The target is Mpv17-like protein 2, from oysters (Ostreidae).

Target sequence: MGSKFSAVRQNIMQKHLFVTNVVTTGGLLAAGDAITQNLEIAMNKEGTQKYSLQRTKRMLAVGLALGPFGHLWYSKLVDRLVPGVASTQTALKKILADQIVAGPFFCSAFFFGMALLEGKGVNGASEEVKEKFLPVYMIDWCFWPPAQFINFRFLPMEFRVIYVAVLTLCWNTFLSYYKHRDIPKPSES

Starting minibinder sequence: SEEEEKYKEFKEEYLELQEQLFKTLMKMIKAILKGDEDAIKKLFKKLMKISKKIRKLGKKYGGFVPSRSEQQLMAQQIIFAYVIDEINN

Here is the predicted structure of the unmutated complex.
């Protein structure tokens, strides 16, 4: 019963990959924020910080807005930029394209979108991107390439995707931390 | 091209096996927390079977080096499939 039900669910989700990718992009950003907020609450020595659902909702909304672009990048654009037969060379080119094309776009779009949802306007959102893009993009280079080297060098094939799932949650937790480190905590408002 | 279609088919099969692996792993964690030794043994055998299928698939195709975005979207899909299955169970 369980495996039969799961197989039917799998087929439906495979046919609707766009919706799956959009929903989970939003969900994973929201989950990262939930982790960040609970860590902040646990580490607050004064015990004054309370969970802000509004922060989580903004992270969810930005993730839902970015999901279509992630799906487009994966399903169409990366193959147009790196055409050809699947090989080690094309794989390395796709990995580079992720880092130098997709990375800057999503990093910038994340901070821009968050600032817009916080009511900072286009000018405020542009200033936020200018302030936070380069530090976060450099941290991206320190995090993802070394993590992927470990993945391909040491992990057996069956665990490589699960490893990335855990790392994506860690990365989203960091993004929430870095975005919100300069904003007054909700218990004060 | 034909090679691109073969790689796409490999990724789909790999993803389906990854979804089964993740679901089984989460069930095993639950069984461990409950102390259900019979379930742990059954689930461990199932994990080994799925792992063997993934290794055989990897040997058949060879040279699987996905980009970060490919792995990230696969990870998102296995998580989504698991969550949907948990809601319906």

All the structures and binding effects described here are computed predictions, not measurements.

If the binder takes the substitution Ala75 to Glu, its complex with the target is predicted to form far less readily. In the starting design, our first reference, Ala75 sits on helix 3 against the target's Ala165. Glutamate reaches further, to the target's Val164 and Thr168, and hydrogen bonds to the threonine. That bond probably cannot repay the cost of pushing a charge into a mostly nonpolar patch.

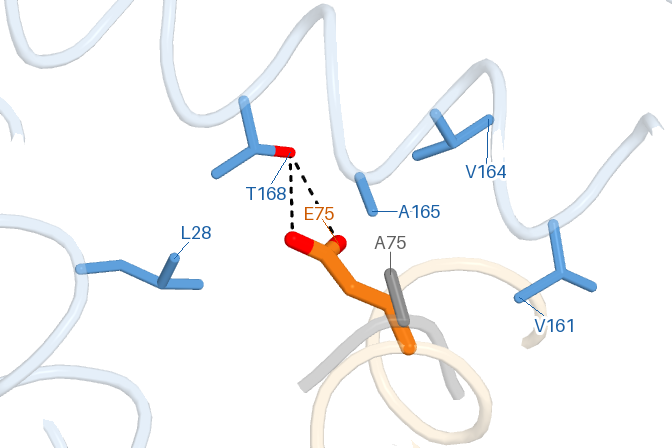
Binder Ala75 to Glu, with the old side chain in gray, the new one in orange, and target residues including Val164, Ala165 and Thr168 in blue. These views use one predicted model apiece and draw its polar contacts as dashes; the discussion ignores those that don't recur across predictions.

The short version for Gln77 to Asn: likely no change in predicted binding. Gln77, on helix 3, rests against the target's Leu17, while the shorter asparagine only grazes that residue and nearby Thr20 and Asn21. The fuller contact seems to matter little, and the reference keeps its glutamine.

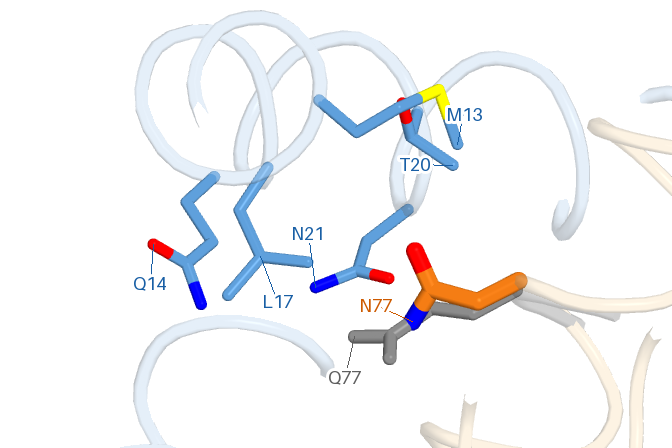
Binder Gln77 to Asn, beside the target's Leu17, Thr20 and Asn21.

With Tyr14 to Gln, the binder is predicted to bind more weakly than the reference. From helix 1, the tyrosine lies against the target's Met157 and Val161 and hydrogen bonds to the Met157 backbone. Glutamine hardly reaches the methionine, and the binder's Phe10 and Phe64 lose touch with it too. A flexible amide is apparently a poor replacement for a ring that offers both a broad surface and a well-placed hydroxyl.

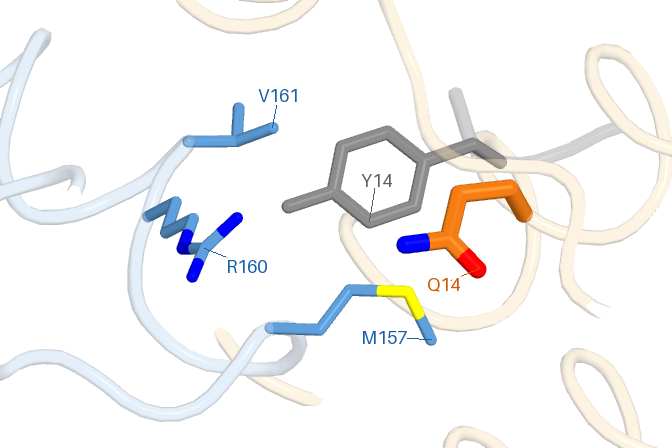
Binder Tyr14 to Gln, with the target's Met157, Arg160 and Val161.

In the modelled complex, Glu70 to Lys is an affinity-reducing substitution. Glu70, on helix 3, leans on the target's Tyr74. Lysine hydrogen bonds to that residue's backbone and forms a salt bridge with the target's Asp79. Elsewhere, though, the binder's Lys11 loses its hydrogen bond to Tyr74, and its Pro66 leaves the target's Phe152. Such losses may outweigh the new charge pair.

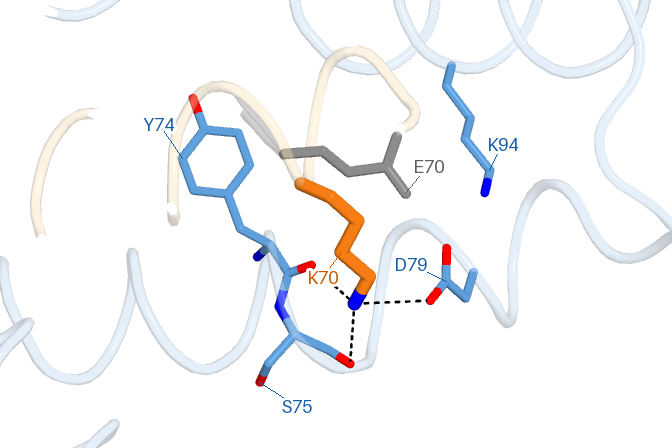
Binder Glu70 to Lys, near the target's Tyr74, Asp79 and Lys94.

The predicted effect of Met74 to Ile on binding is detrimental. Both side chains reach from helix 3 to the target's Val161, and the only loss is a hydrogen bond from the binder's Ser51 to the target's Glu158, so the contacts explain little. Isoleucine branches next to the backbone and may fit this spot less comfortably than flexible methionine.

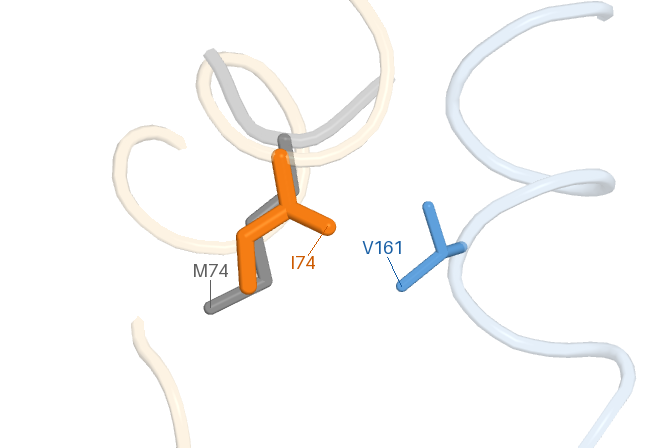
Binder Met74 to Ile, next to the target's Val161.

Looking at Tyr14 to Ala, the computed binding verdict is strongly unfavorable. Alanine makes no lasting contact with the target, giving up both the backbone hydrogen bond and the packing against Met157 and Val161. Together with the glutamine trial, this suggests that the tyrosine anchors helix 1.

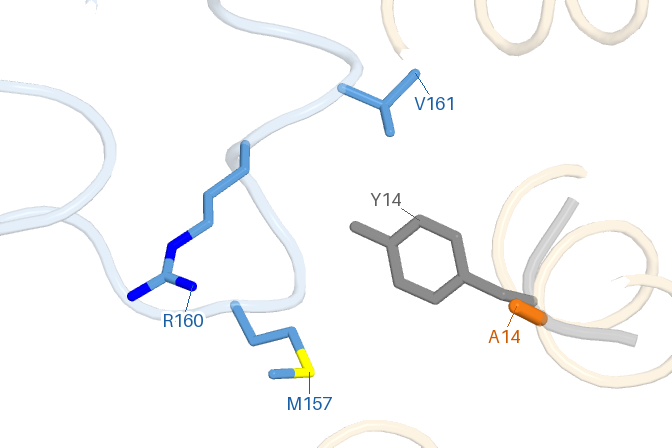
Binder Tyr14 to Ala, with the target's Met157, Arg160 and Val161.

If the binder undergoes Gln76 to Pro, the complex is expected to form much less readily. Gln76 hydrogen bonds to the target's Thr24, Thr25 and Asn21 backbone, and touches Thr24 and Leu28. Proline keeps only the touch on Thr24. It also lacks the backbone NH that a helix relies on, so it probably strains helix 3 as well as removing the polar bonds.

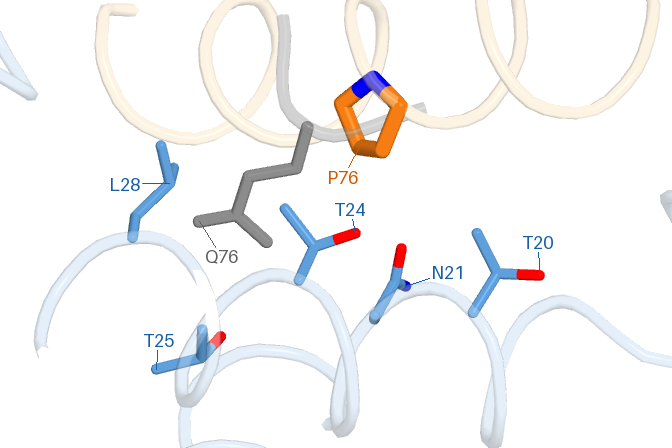
Binder Gln76 to Pro, facing the target's Asn21, Thr24, Thr25 and Leu28.

The short version for Gln71 to Asp: much worse predicted binding. Gln71, on helix 3, hydrogen bonds to the target's Asn151 and nestles against Phe152 and Val164. Aspartate loses these partners and merely brushes the target's Arg160 and Val161. It is probably too short for the job, and its charge may be costly in a sheltered spot.

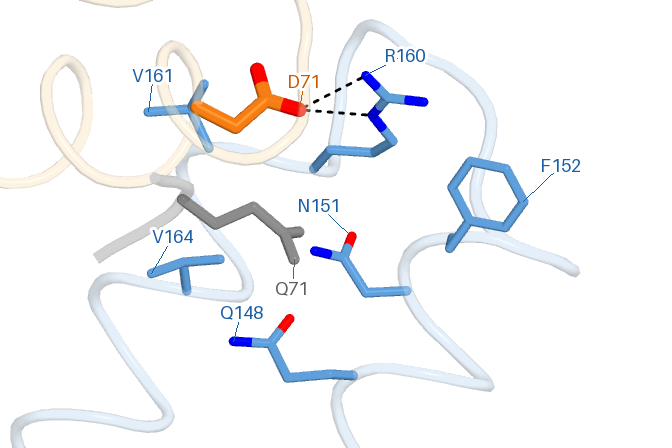
Binder Gln71 to Asp, among the target's Asn151, Phe152, Arg160, Val161 and Val164.

With Arg68 to Tyr, the binder is predicted to bind more strongly than the reference. At the start of helix 3, arginine forms a salt bridge with the target's Asp140, touches Trp144 and bonds to Asp98 through its own backbone. Tyrosine instead settles among the target's Lys94, Ile95, Asp98, Gln148 and Phe152, with a hydrogen bond to Asp98.

The whole binder also shifts. Its Glu3, Tyr7 and Lys11 lose contacts, while Gln18 and Leu25 gain them with the target's Ile162, and Phe22 with the target's Ala165. The benefit could come from the ring, from removing the arginine or from the new seating. This design becomes the reference.

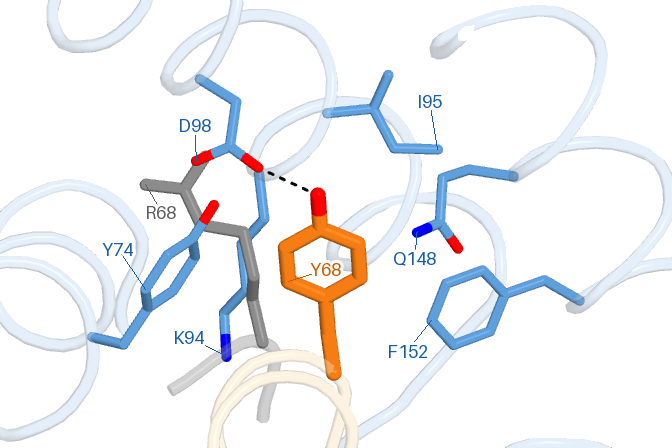
Binder Arg68 to Tyr, with the old binder laid onto the new pose, among the target's Lys94, Ile95, Asp98, Gln148 and Phe152.

In the modelled complex, Gln76 to His is an affinity-enhancing substitution. In the shifted pose, Gln76 touches the target's Thr24 and Leu28 and hydrogen bonds to Thr25. Histidine stays against Thr24 and bonds to the target's Asn21 instead. Nearby, the binder's Gln77 and Ile79 pick up the target's Leu17 and Thr24, although the recent helix 1 gains at Ile162 and Ala165 slip away. A compact polar ring seems to suit this polar stretch of target helix. His76 joins Tyr68 in the reference.

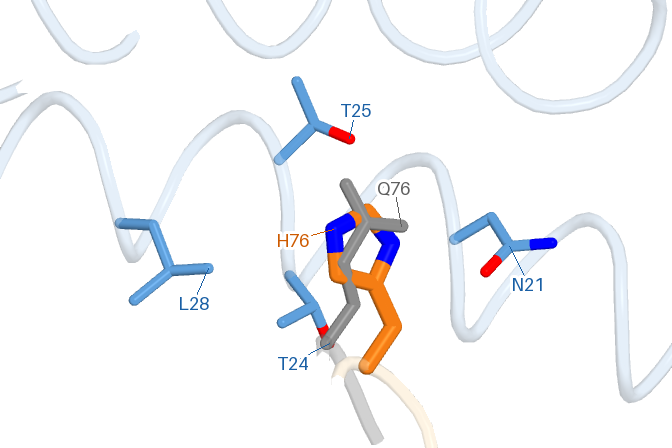
Binder Gln76 to His, facing the target's Asn21, Thr24, Thr25 and Leu28.

The effect of Tyr14 to Arg on binding is predicted to be detrimental. Arginine still reaches the target's Met157, but loses the backbone hydrogen bond and the contact with Val161. As with glutamine and alanine, the likely problem is that it cannot match the tyrosine's shape and bonding geometry.

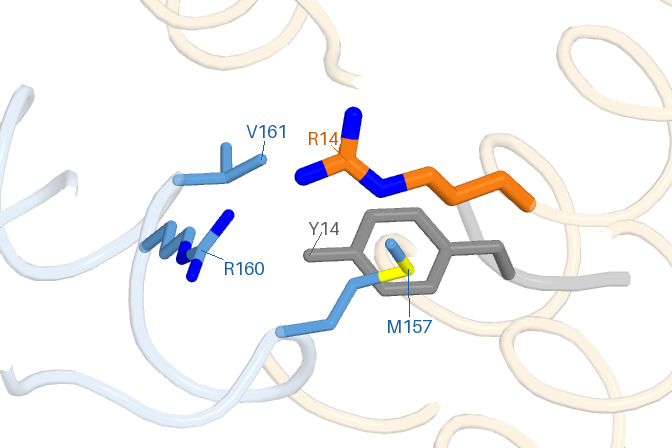
Binder Tyr14 to Arg, with the target's Met157, Arg160 and Val161.

Looking at Ala75 to Met, the computed binding verdict is neutral. Alanine now touches the target's Val164 and Ala165, and methionine adds Leu28 and Thr168, while the binder's Tyr68 and Gln71 give up some packing. There is evidently room for a longer side chain, which points to charge as glutamate's problem, though that trial used an earlier reference. Ala75 stays.

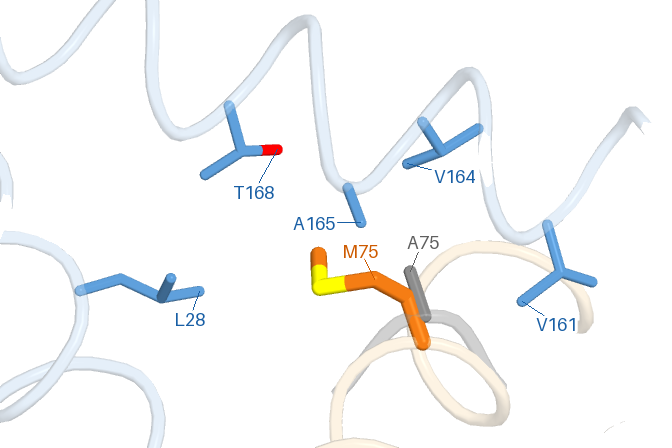
Binder Ala75 to Met, near the target's Leu28, Val164, Ala165 and Thr168.

If the binder takes Leu25 to Tyr, the complex is predicted to form about as readily as before. Leu25, on helix 1, only skims the target's Ile162, and tyrosine finds no stable partner. The position appears to lie at the fringe of the interface, and the leucine is kept.

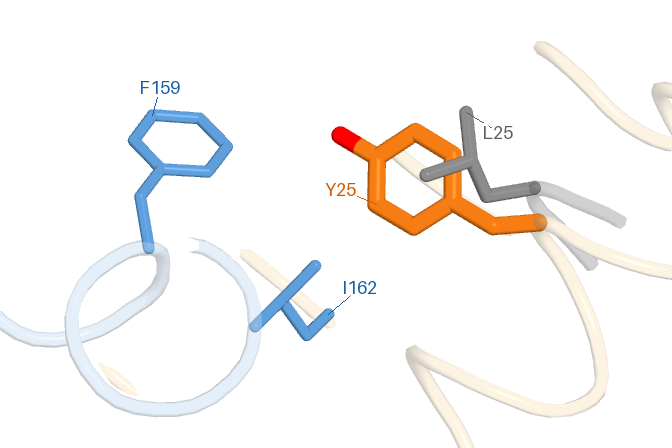
Binder Leu25 to Tyr, with the target's Phe159 and Ile162.

The short version for Tyr68 to Val: likely no change in predicted binding. Valine gives up the tyrosine's packing and hydrogen bond and touches only the target's Ala91, while the binder's Ser67 gains a hydrogen bond to the target's Lys94. The earlier improvement at this position may therefore owe more to losing arginine, or to the shifted pose, than to the ring itself. The reference keeps Tyr68.

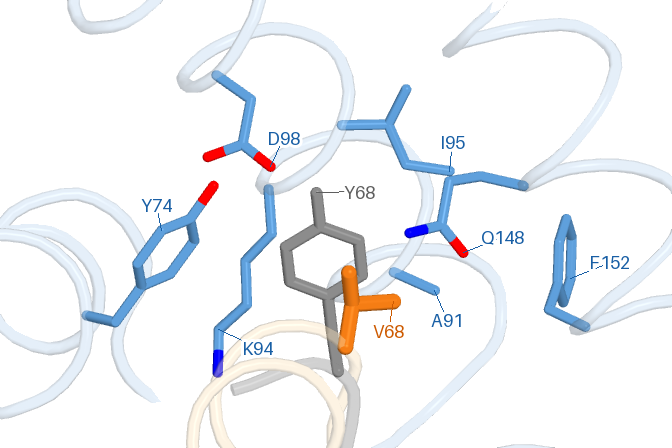
Binder Tyr68 to Val, among the target's Ala91, Lys94, Ile95, Asp98 and Phe152.

With Ser69 to Ala, the binder is expected to bind about as strongly as the reference. This helix 3 position trades a hydrogen bond to the target's Asp79 for a nonpolar contact with the target's Tyr74. Either the trade is even or neither contact counts for much, and Ser69 remains.

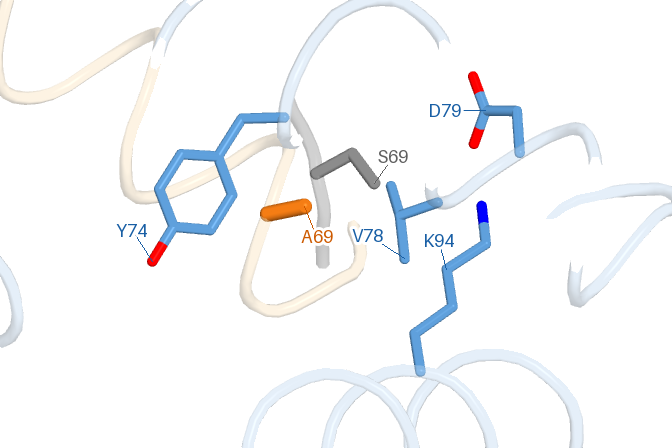
Binder Ser69 to Ala, beside the target's Tyr74 and Asp79.

In the modelled complex, Gly58 to Met sharply reduces affinity. Gly58, on helix 2, makes only glancing contact with the target's Met157. The new side chain presses against that residue, but the binder's Phe10 and Tyr14 both lose their packing there. The glycine probably leaves the space that lets Met157 sit against those rings.

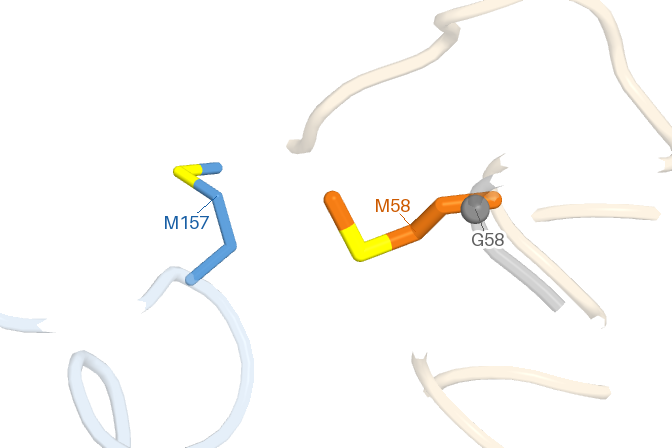
Binder Gly58 to Met, next to the target's Met157.

The predicted effect of Met74 to Val on binding is strongly detrimental. Valine still touches the target's Val161, but the binder's Ile78 no longer does, and its Tyr14 loses the hydrogen bond to the target's Met157 backbone. Valine and isoleucine both branch close to the backbone and reach less far than methionine, so either may upset the fit of the surrounding residues.

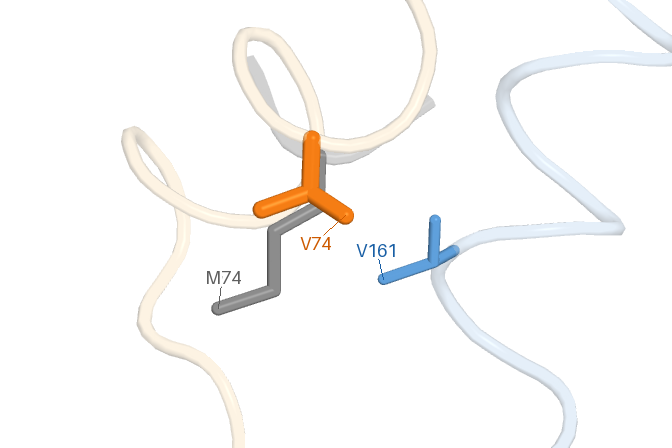
Binder Met74 to Val, next to the target's Val161.

The best design overall carries Arg68 to Tyr and Gln76 to His. It is predicted to bind far better than the starting design, and its interface is modelled with confidence.

Final sequence: SEEEEKYKEFKEEYLELQEQLFKTLMKMIKAILKGDEDAIKKLFKKLMKISKKIRKLGKKYGGFVPSYSEQQLMAHQIIFAYVIDEINN

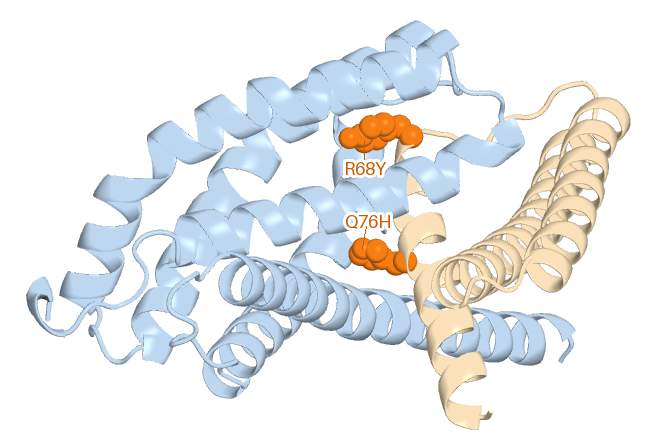
The whole final complex, with the target in pale blue, the binder in pale orange, and the binder's Tyr68 and His76 side chains as orange spheres.

So what does this target want from a binder? The predictions favor a close fit around its Met157 and Val161. On the binder, that means tyrosine at 14 to pack and hydrogen bond at once, unbranched methionine at 74, and glycine at 58 to leave room. They also favor neutral polar side chains that reach the target's asparagines: glutamine at 71 for Asn151 and histidine at 76 for Asn21. Binder position 68 does better with tyrosine than with arginine, and valine serves about as well as tyrosine. Position 75 accepts nonpolar alanine or methionine, while 25, 69 and 77 tolerate the substitutions tried.

The predictions argue against acidic residues at binder positions 71 and 75, lysine at 70, proline at 76, isoleucine or valine at 74, bulk at 58 and giving up the tyrosine at 14. A new contact is worth pursuing only after checking what it displaces.